# Ranking minibinder mutations against a DNA methyltransferase target

The target is methylated-DNA--[protein]-cysteine S-methyltransferase.

Target sequence: MNVLNEAEMESKLKALGFSNFEINVLLEVYRIPMGETRTYSQIAETIGHRNASRAVGSAVRKNPFAPLIPCHRVVRKDGKIGNYSGEGGREQKRKMLKEEGINVEKLK

Starting minibinder sequence: DRLQRRLDRQERLFIEELRRKGRDEEEASLIALLIISQYMAKGYSYRDAVEAFAKGRESGSSEEYQRLKRDAEALVA

The predicted pose of the binder on its target:
């Protein structure tokens, strides 16, 4: 359940000084429904920057509104869960995904 | 709904409070959202985070609210 529509969230991110690329990444993350995940590569492809998965990861780490922008729903392509910049790190991310119904036992 | 109306009211009051201290409406709205998000990062549901924001604003005595507010204000230079 999102408090802000995408235009409102975009405005907040612009006010914090994020680049257009970073905003595109974070808005794509904002669109991920509960119970789903995306890989960094999938996000890069969706925003038109197919080879930018590392830059996507950098943008995701800068998320100023976790978990409202649900960066815990972004995982690695190789089956690893990936880092979580919020409190509790990787284990908190695993817990959040499990609570959302994701099969976290397939993630390392 | 009732939660959203409470949030809207408390946000308007928060904006007026911060405008008296020299913040514009965009900055104040951003700070409010950051506070709510910081409550959520601590494990509050959205509903509980909104209620904590409202109570903290109404009371003024919550150490948790004041710390989160200071942290959020620092992010909005």
């Amino acid at each position: 359940m999102n408090v802000l529509n995408e235009a409102e969230m975009e405005s907040k991110l612009k006010a914090l000084g994020f680049s257009n690329f970073e905003i595109n990444v974070l808005l794509e993350v904002y669109r991920i429904p509960m119970g789903e995940t995306r890989t960094y590569s999938q996000i890069a492809e969706t925003i038109g920057h197919r080879n930018a998965s590392r830059a996507v990861g950098s943008a995701v780490r800068k998320n100023p509104f976790a978990p409202l922008i649900p960066c815990h729903r972004v995982v690695r392509k190789d089956g690893k869960i990936g880092n979580y910049s919020g409190e509790g790190g990787r284990e908190q991310k695993r817990k959040m995904l499990k609570e959302e119904g994701i099969n976290v036992e397939k993630l390392k | 709904d009732r939660l959203q109306r409470r949030l809207d009211r408390q946000e308007r009051l928060f904006i007026e409070e911060l405008r008296r201290k020299g913040r514009d409406e965009e900055e104040a709205s951003l700070i409010a959202l950051l506070i709510i998000s910081q409550y959520m990062a601590k494990g509050y549901s959205y509903r509980d985070a909104v209620e904590a924001f409202a109570k903290g604003r109404e009371s003024g005595s919550s150490e948790e609210y004041q710390r989160l507010k200071r942290d959020a204000e620092a992010l909005v230079a």

Every structure and ranking here comes from computational prediction, not from measurement.

## 1. Leu34Arg

What happens when the binder takes Leu34Arg in helix 2?

Prediction: The variant ranks far better than the starting design. Leucine rests against target Phe65; arginine keeps that contact and adds a hydrogen bond to the backbone of target Pro64. Its long stem and polar tip probably suit a loop offering both an aromatic ring and a backbone carbonyl. Binder Met40 and Leu75 gain contacts with target Leu68 and Leu16, respectively, although binder Ser37 loses its backbone hydrogen bonds to target Phe65 and Ala66. This variant becomes the template, the best design so far and the base for further mutations.

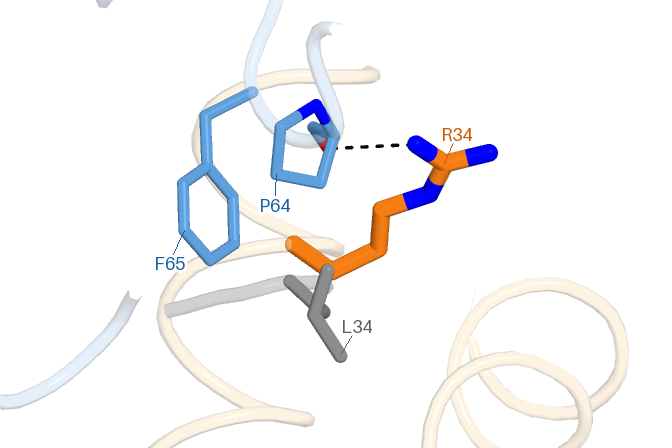
Leu34Arg beside target Pro64 and Phe65, with the old side chain gray, the new one orange and target residues blue. Throughout, dashed lines are the polar contacts of just the one model drawn; the text goes by what most predictions agree on, which may be fewer bonds.

## 2. Leu30Met

How does Leu30Met, in binder helix 2, compare with the template?

Prediction: It ranks far worse. Both side chains lie against target Lys12, Ala15 and Leu16, and binder Leu75 gains a contact with target Pro64, so the contacts leave the drop unexplained. Flexible methionine may fit this helical surface less snugly than branched leucine.

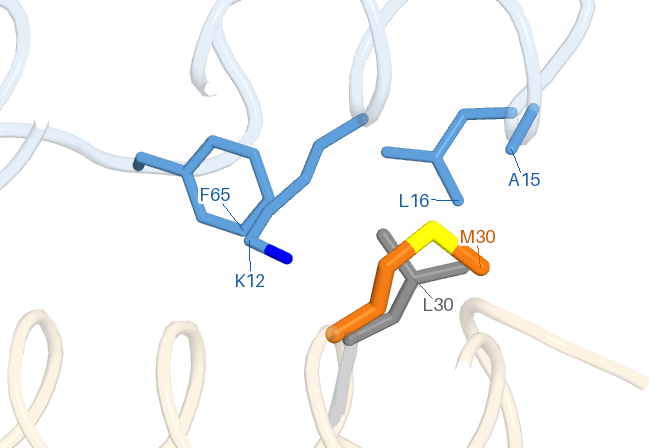
Leu30Met with target Lys12, Ala15, Leu16 and Phe65.

## 3. Leu30Ile

What about Leu30Ile at the same binder position?

Prediction: The ranking is about the same. Isoleucine still meets target Lys12 and Leu16 but trades Ala15 for Phe65. Either branched hydrophobic residue appears to serve, and the template keeps leucine.

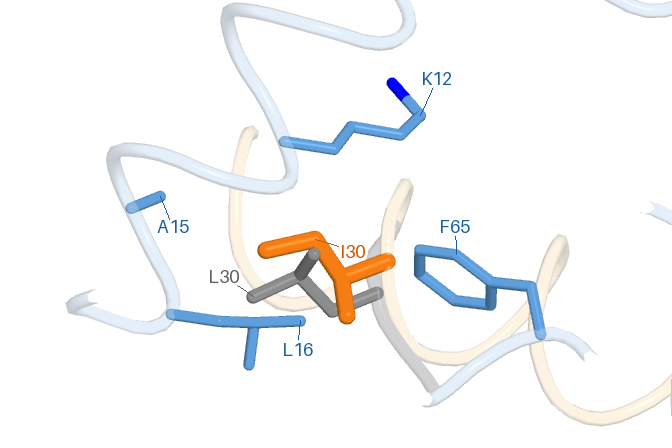
Leu30Ile beside target Lys12, Ala15, Leu16 and Phe65.

## 4. Ser37Asp

Where does Ser37Asp, in binder helix 2, place the design?

Prediction: The design ranks far worse. Serine sits against target Phe65, but the variant cannot be placed reliably on the target, leaving its contacts unknown. A negative charge may be costly so close to the loop's nonpolar side chains and backbone carbonyls.

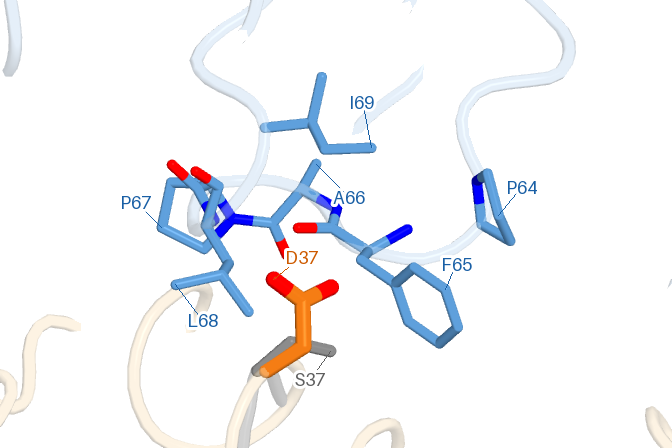
Ser37Asp overlaid on the template's pose, with target Pro64, Phe65, Ala66, Pro67, Leu68 and Ile69.

## 5. Asp8Arg

What follows from reversing a charge with Asp8Arg in binder helix 1?

Prediction: This mutation ranks better and joins the template. Aspartate has no consistent target partner, whereas arginine forms a salt bridge with target Glu8. Greater reach and complementary charge are the likely reasons. Binder Leu75 also picks up target Phe65.

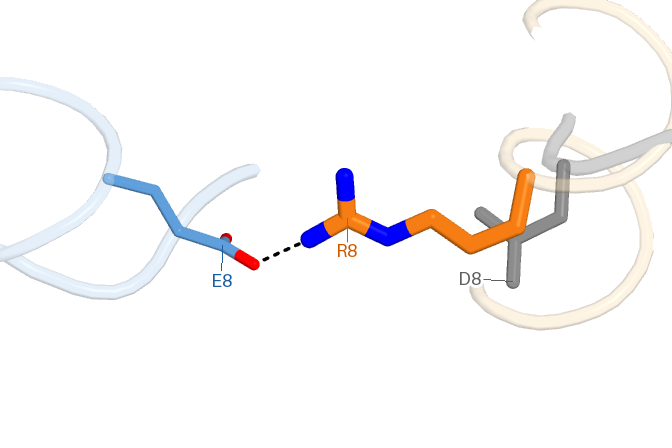
Binder Asp8Arg with target Glu8.

## 6. Arg34Ile and Leu75Trp

How do Arg34Ile in binder helix 2 and Leu75Trp in helix 4 fare together?

Prediction: The pair ranks far worse. Isoleucine still touches target Phe65 but cannot make the hydrogen bond to Pro64. Tryptophan meets target Pro64 in place of Leu16 and Phe65, and binder Arg8 loses its salt bridge. Either mutation, or both, could be responsible.

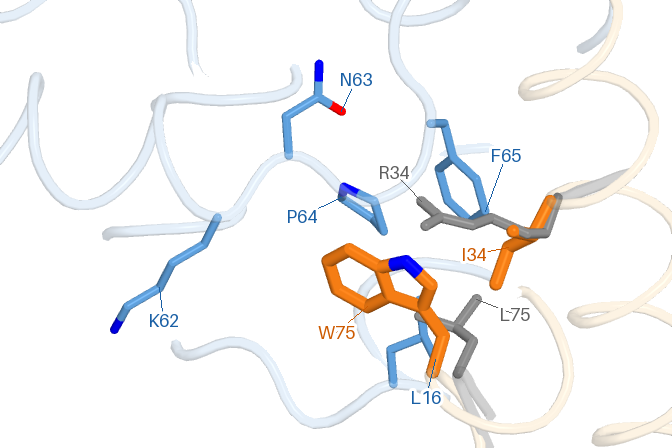
Arg34Ile and Leu75Trp with target Leu16, Lys62, Asn63, Pro64 and Phe65.

## 7. Gln4Phe

What is the effect of Gln4Phe in binder helix 1?

Prediction: It ranks worse than the template. Glutamine hydrogen-bonds to the backbone of target Val3, while phenylalanine only leans against that residue. The nonpolar contact seems a poor exchange, though binder Leu75 also parts from target Phe65.

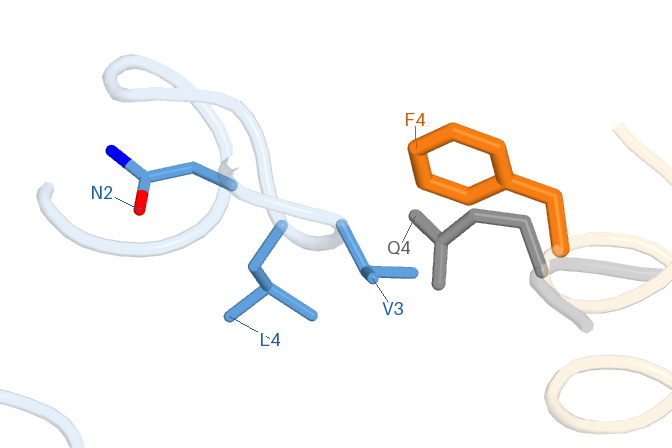
Gln4Phe beside target Asn2, Val3 and Leu4.

## 8. Arg34Tyr

How does the binder respond to Arg34Tyr in helix 2?

Prediction: With tyrosine, it ranks far worse. The ring keeps contact with target Phe65, but the bond to the Pro64 backbone is gone, perhaps because the hydroxyl cannot reach the right spot. Binder Leu30 also loses target Ala15, and binder Leu75 loses target Phe65.

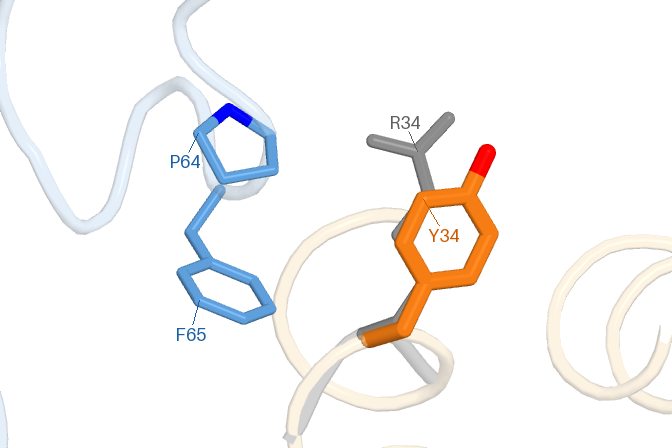
Arg34Tyr with target Pro64 and Phe65.

## 9. Arg34Ala

And if that binder position takes Arg34Ala?

Prediction: This variant also ranks far worse. Alanine only grazes target Phe65 and offers Pro64 no hydrogen bond, while binder Leu75 separates from target Leu16 and Phe65. Arginine may therefore both hold the loop and help seat the neighboring contacts.

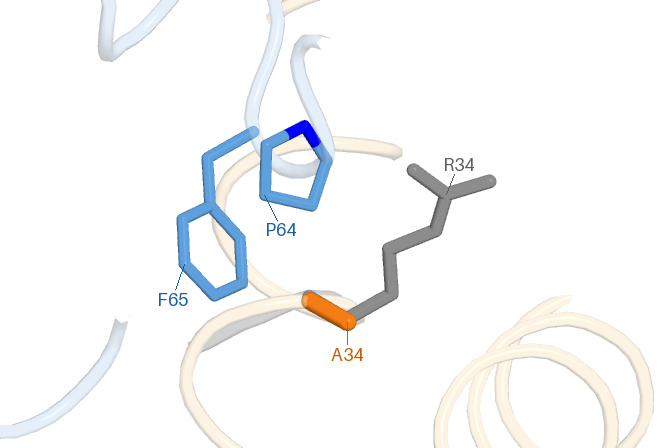
Arg34Ala beside target Pro64 and Phe65.

## 10. Glu11Asp and Ser29Thr

What comes of pairing Glu11Asp in binder helix 1 with Ser29Thr in helix 2?

Prediction: Together they rank worse. In the template, target Lys12 has a salt bridge with binder Glu11 and a hydrogen bond with binder Ser29. The shorter aspartate merely brushes target Met1, and threonine touches Lys12 without a hydrogen bond. Binder Arg8, Leu30 and Leu33 lose target Glu8, Ala15 and Leu68, respectively, while binder Tyr46 gains Leu68. Stripping the lysine of its polar partners plausibly matters, but the two mutations' effects cannot be separated.

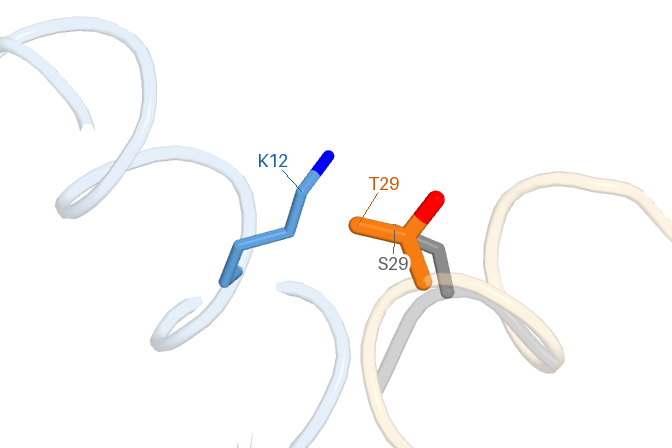
Ser29Thr with target Lys12.

## 11. Gln4Glu

Where does Gln4Glu in binder helix 1 rank?

Prediction: It comes out roughly level with the template, which retains glutamine. Packing against target Val3 replaces the hydrogen bond to its backbone, and binder Leu7 now also meets Val3. That bond thus appears dispensable, possibly because the added packing compensates.

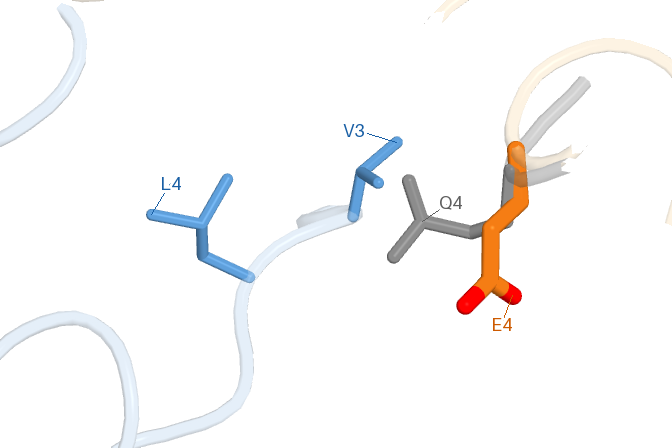
Gln4Glu beside target Val3 and Leu4.

## 12. Gln4Met

How does Gln4Met fare at the same binder position?

Prediction: Methionine ranks worse. It gives up the backbone hydrogen bond and scarcely reaches target Val3, and binder Leu75 loses target Phe65. Taken with phenylalanine and glutamate, this suggests a preference for polar side chains here.

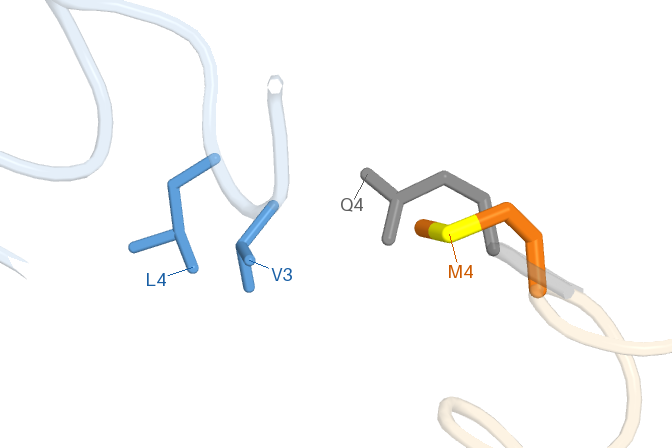
Gln4Met with target Val3 and Leu4.

## 13. Arg34His and Gln38Met

What happens when binder helix 2 carries both Arg34His and Gln38Met?

Prediction: The combination ranks far worse. Histidine lies against target Pro64 and Phe65 without the backbone hydrogen bond, and methionine loses glutamine's faint contact with target Ala66. Binder Leu75 also leaves target Leu16 and Phe65. The single substitutions at position 34 make losing arginine a likely cause, though Gln38Met is untested alone.

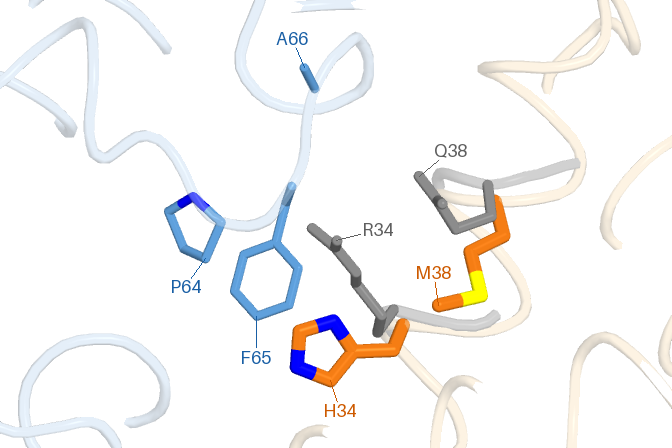
Arg34His and Gln38Met with target Pro64, Phe65 and Ala66.

## 14. Glu26Lys

What does the charge reversal Glu26Lys do in binder helix 2?

Prediction: The ranking hardly moves. Glutamate touches target Ala15, while lysine finds no lasting partner, suggesting that neither this contact nor its charge matters much. Glutamate stays in the template.

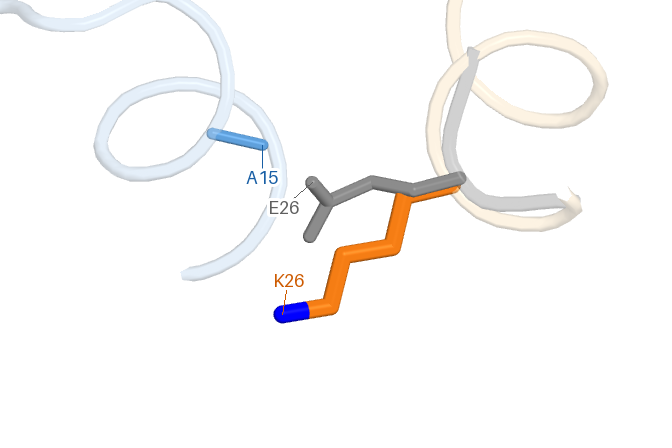
Glu26Lys beside target Ala15.

## 15. Leu7Tyr and Tyr46Ile

How does the design fare with Leu7Tyr in binder helix 1 and Tyr46Ile in helix 3?

Prediction: It ranks better, and both mutations enter the template. Where leucine only skims target Val3, the larger tyrosine covers Val3 and Leu4. Isoleucine at binder position 46 keeps target Val3 and adds Asn2 and Leu68. Binder Leu3 and Gln4 also settle against target Val3, and binder Leu33 reaches target Met9. Closer packing around the target's N-terminal segment probably explains the gain, which cannot be assigned to either mutation alone.

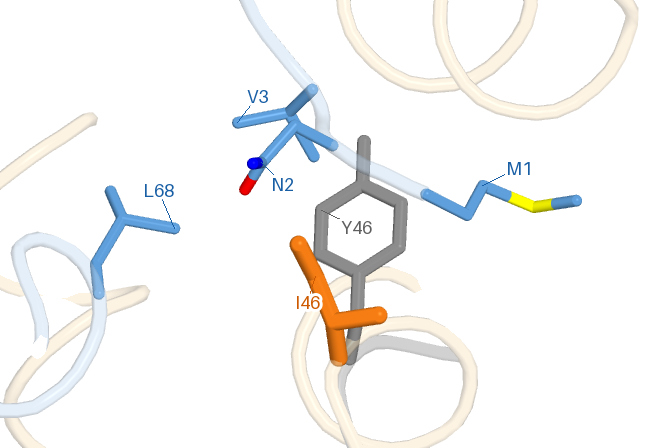
Tyr46Ile with target Met1, Asn2, Val3 and Leu68.

## 16. Ser37Phe and Ala41Ser

What results from Ser37Phe together with Ala41Ser in binder helix 2?

Prediction: This pair ranks far worse. In the template, binder Ser37 adjoins target Phe65, and binder Ala41 lightly touches target Ala66 and Pro67. The variant has no dependable placement from which to read contacts. Phenylalanine may crowd the loop, but Ala41Ser could also contribute.

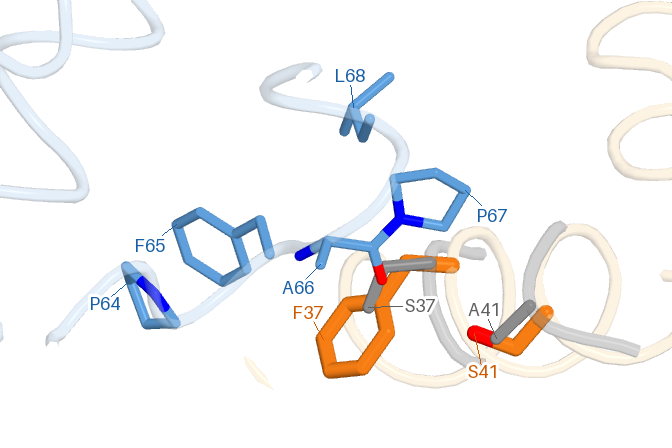
Ser37Phe and Ala41Ser with target Pro64, Phe65, Ala66, Pro67 and Leu68.

## What does this target want from a binder?

The best design is the template from trial 15, carrying Leu7Tyr, Asp8Arg, Leu34Arg and Tyr46Ile. It ranks far better than the start, and its interface is predicted with confidence.

Final sequence: DRLQRRYRRQERLFIEELRRKGRDEEEASLIALRIISQYMAKGYSIRDAVEAFAKGRESGSSEEYQRLKRDAEALVA

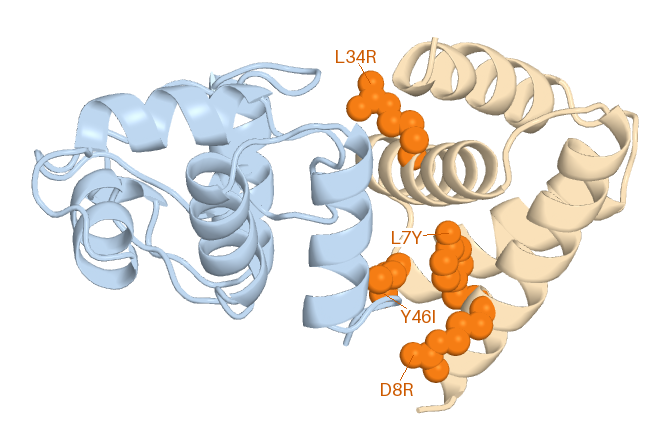
The whole final complex, with the target pale blue, the binder pale orange and side chains that differ from the start as orange spheres.

At the target loop from Pro64 to Leu68, the predictions favor arginine at binder position 34, which combines a backbone hydrogen bond with packing against target Phe65. Beside it, the best design keeps a small, uncharged Ser37, with Met40 covering target Pro67 and Leu68.

Along the target helix, they favor a branched hydrophobic residue, leucine or isoleucine, at binder position 30, while binder Leu33 and Leu75 span helix and loop. Matching polar groups border this patch: binder Arg8 pairs with target Glu8, and binder Glu11 and Ser29 with target Lys12. Around target Val3, the favored arrangement is binder Tyr7 and Ile46 together, with polar glutamine or glutamate at position 4. Binder position 26 tolerates either charge.

In the binder, the predictions argue against replacing Arg34, and against methionine at 30, aspartate at 37, and phenylalanine or methionine at 4. They also disfavor Glu11Asp combined with Ser29Thr, and Ser37Phe combined with Ala41Ser.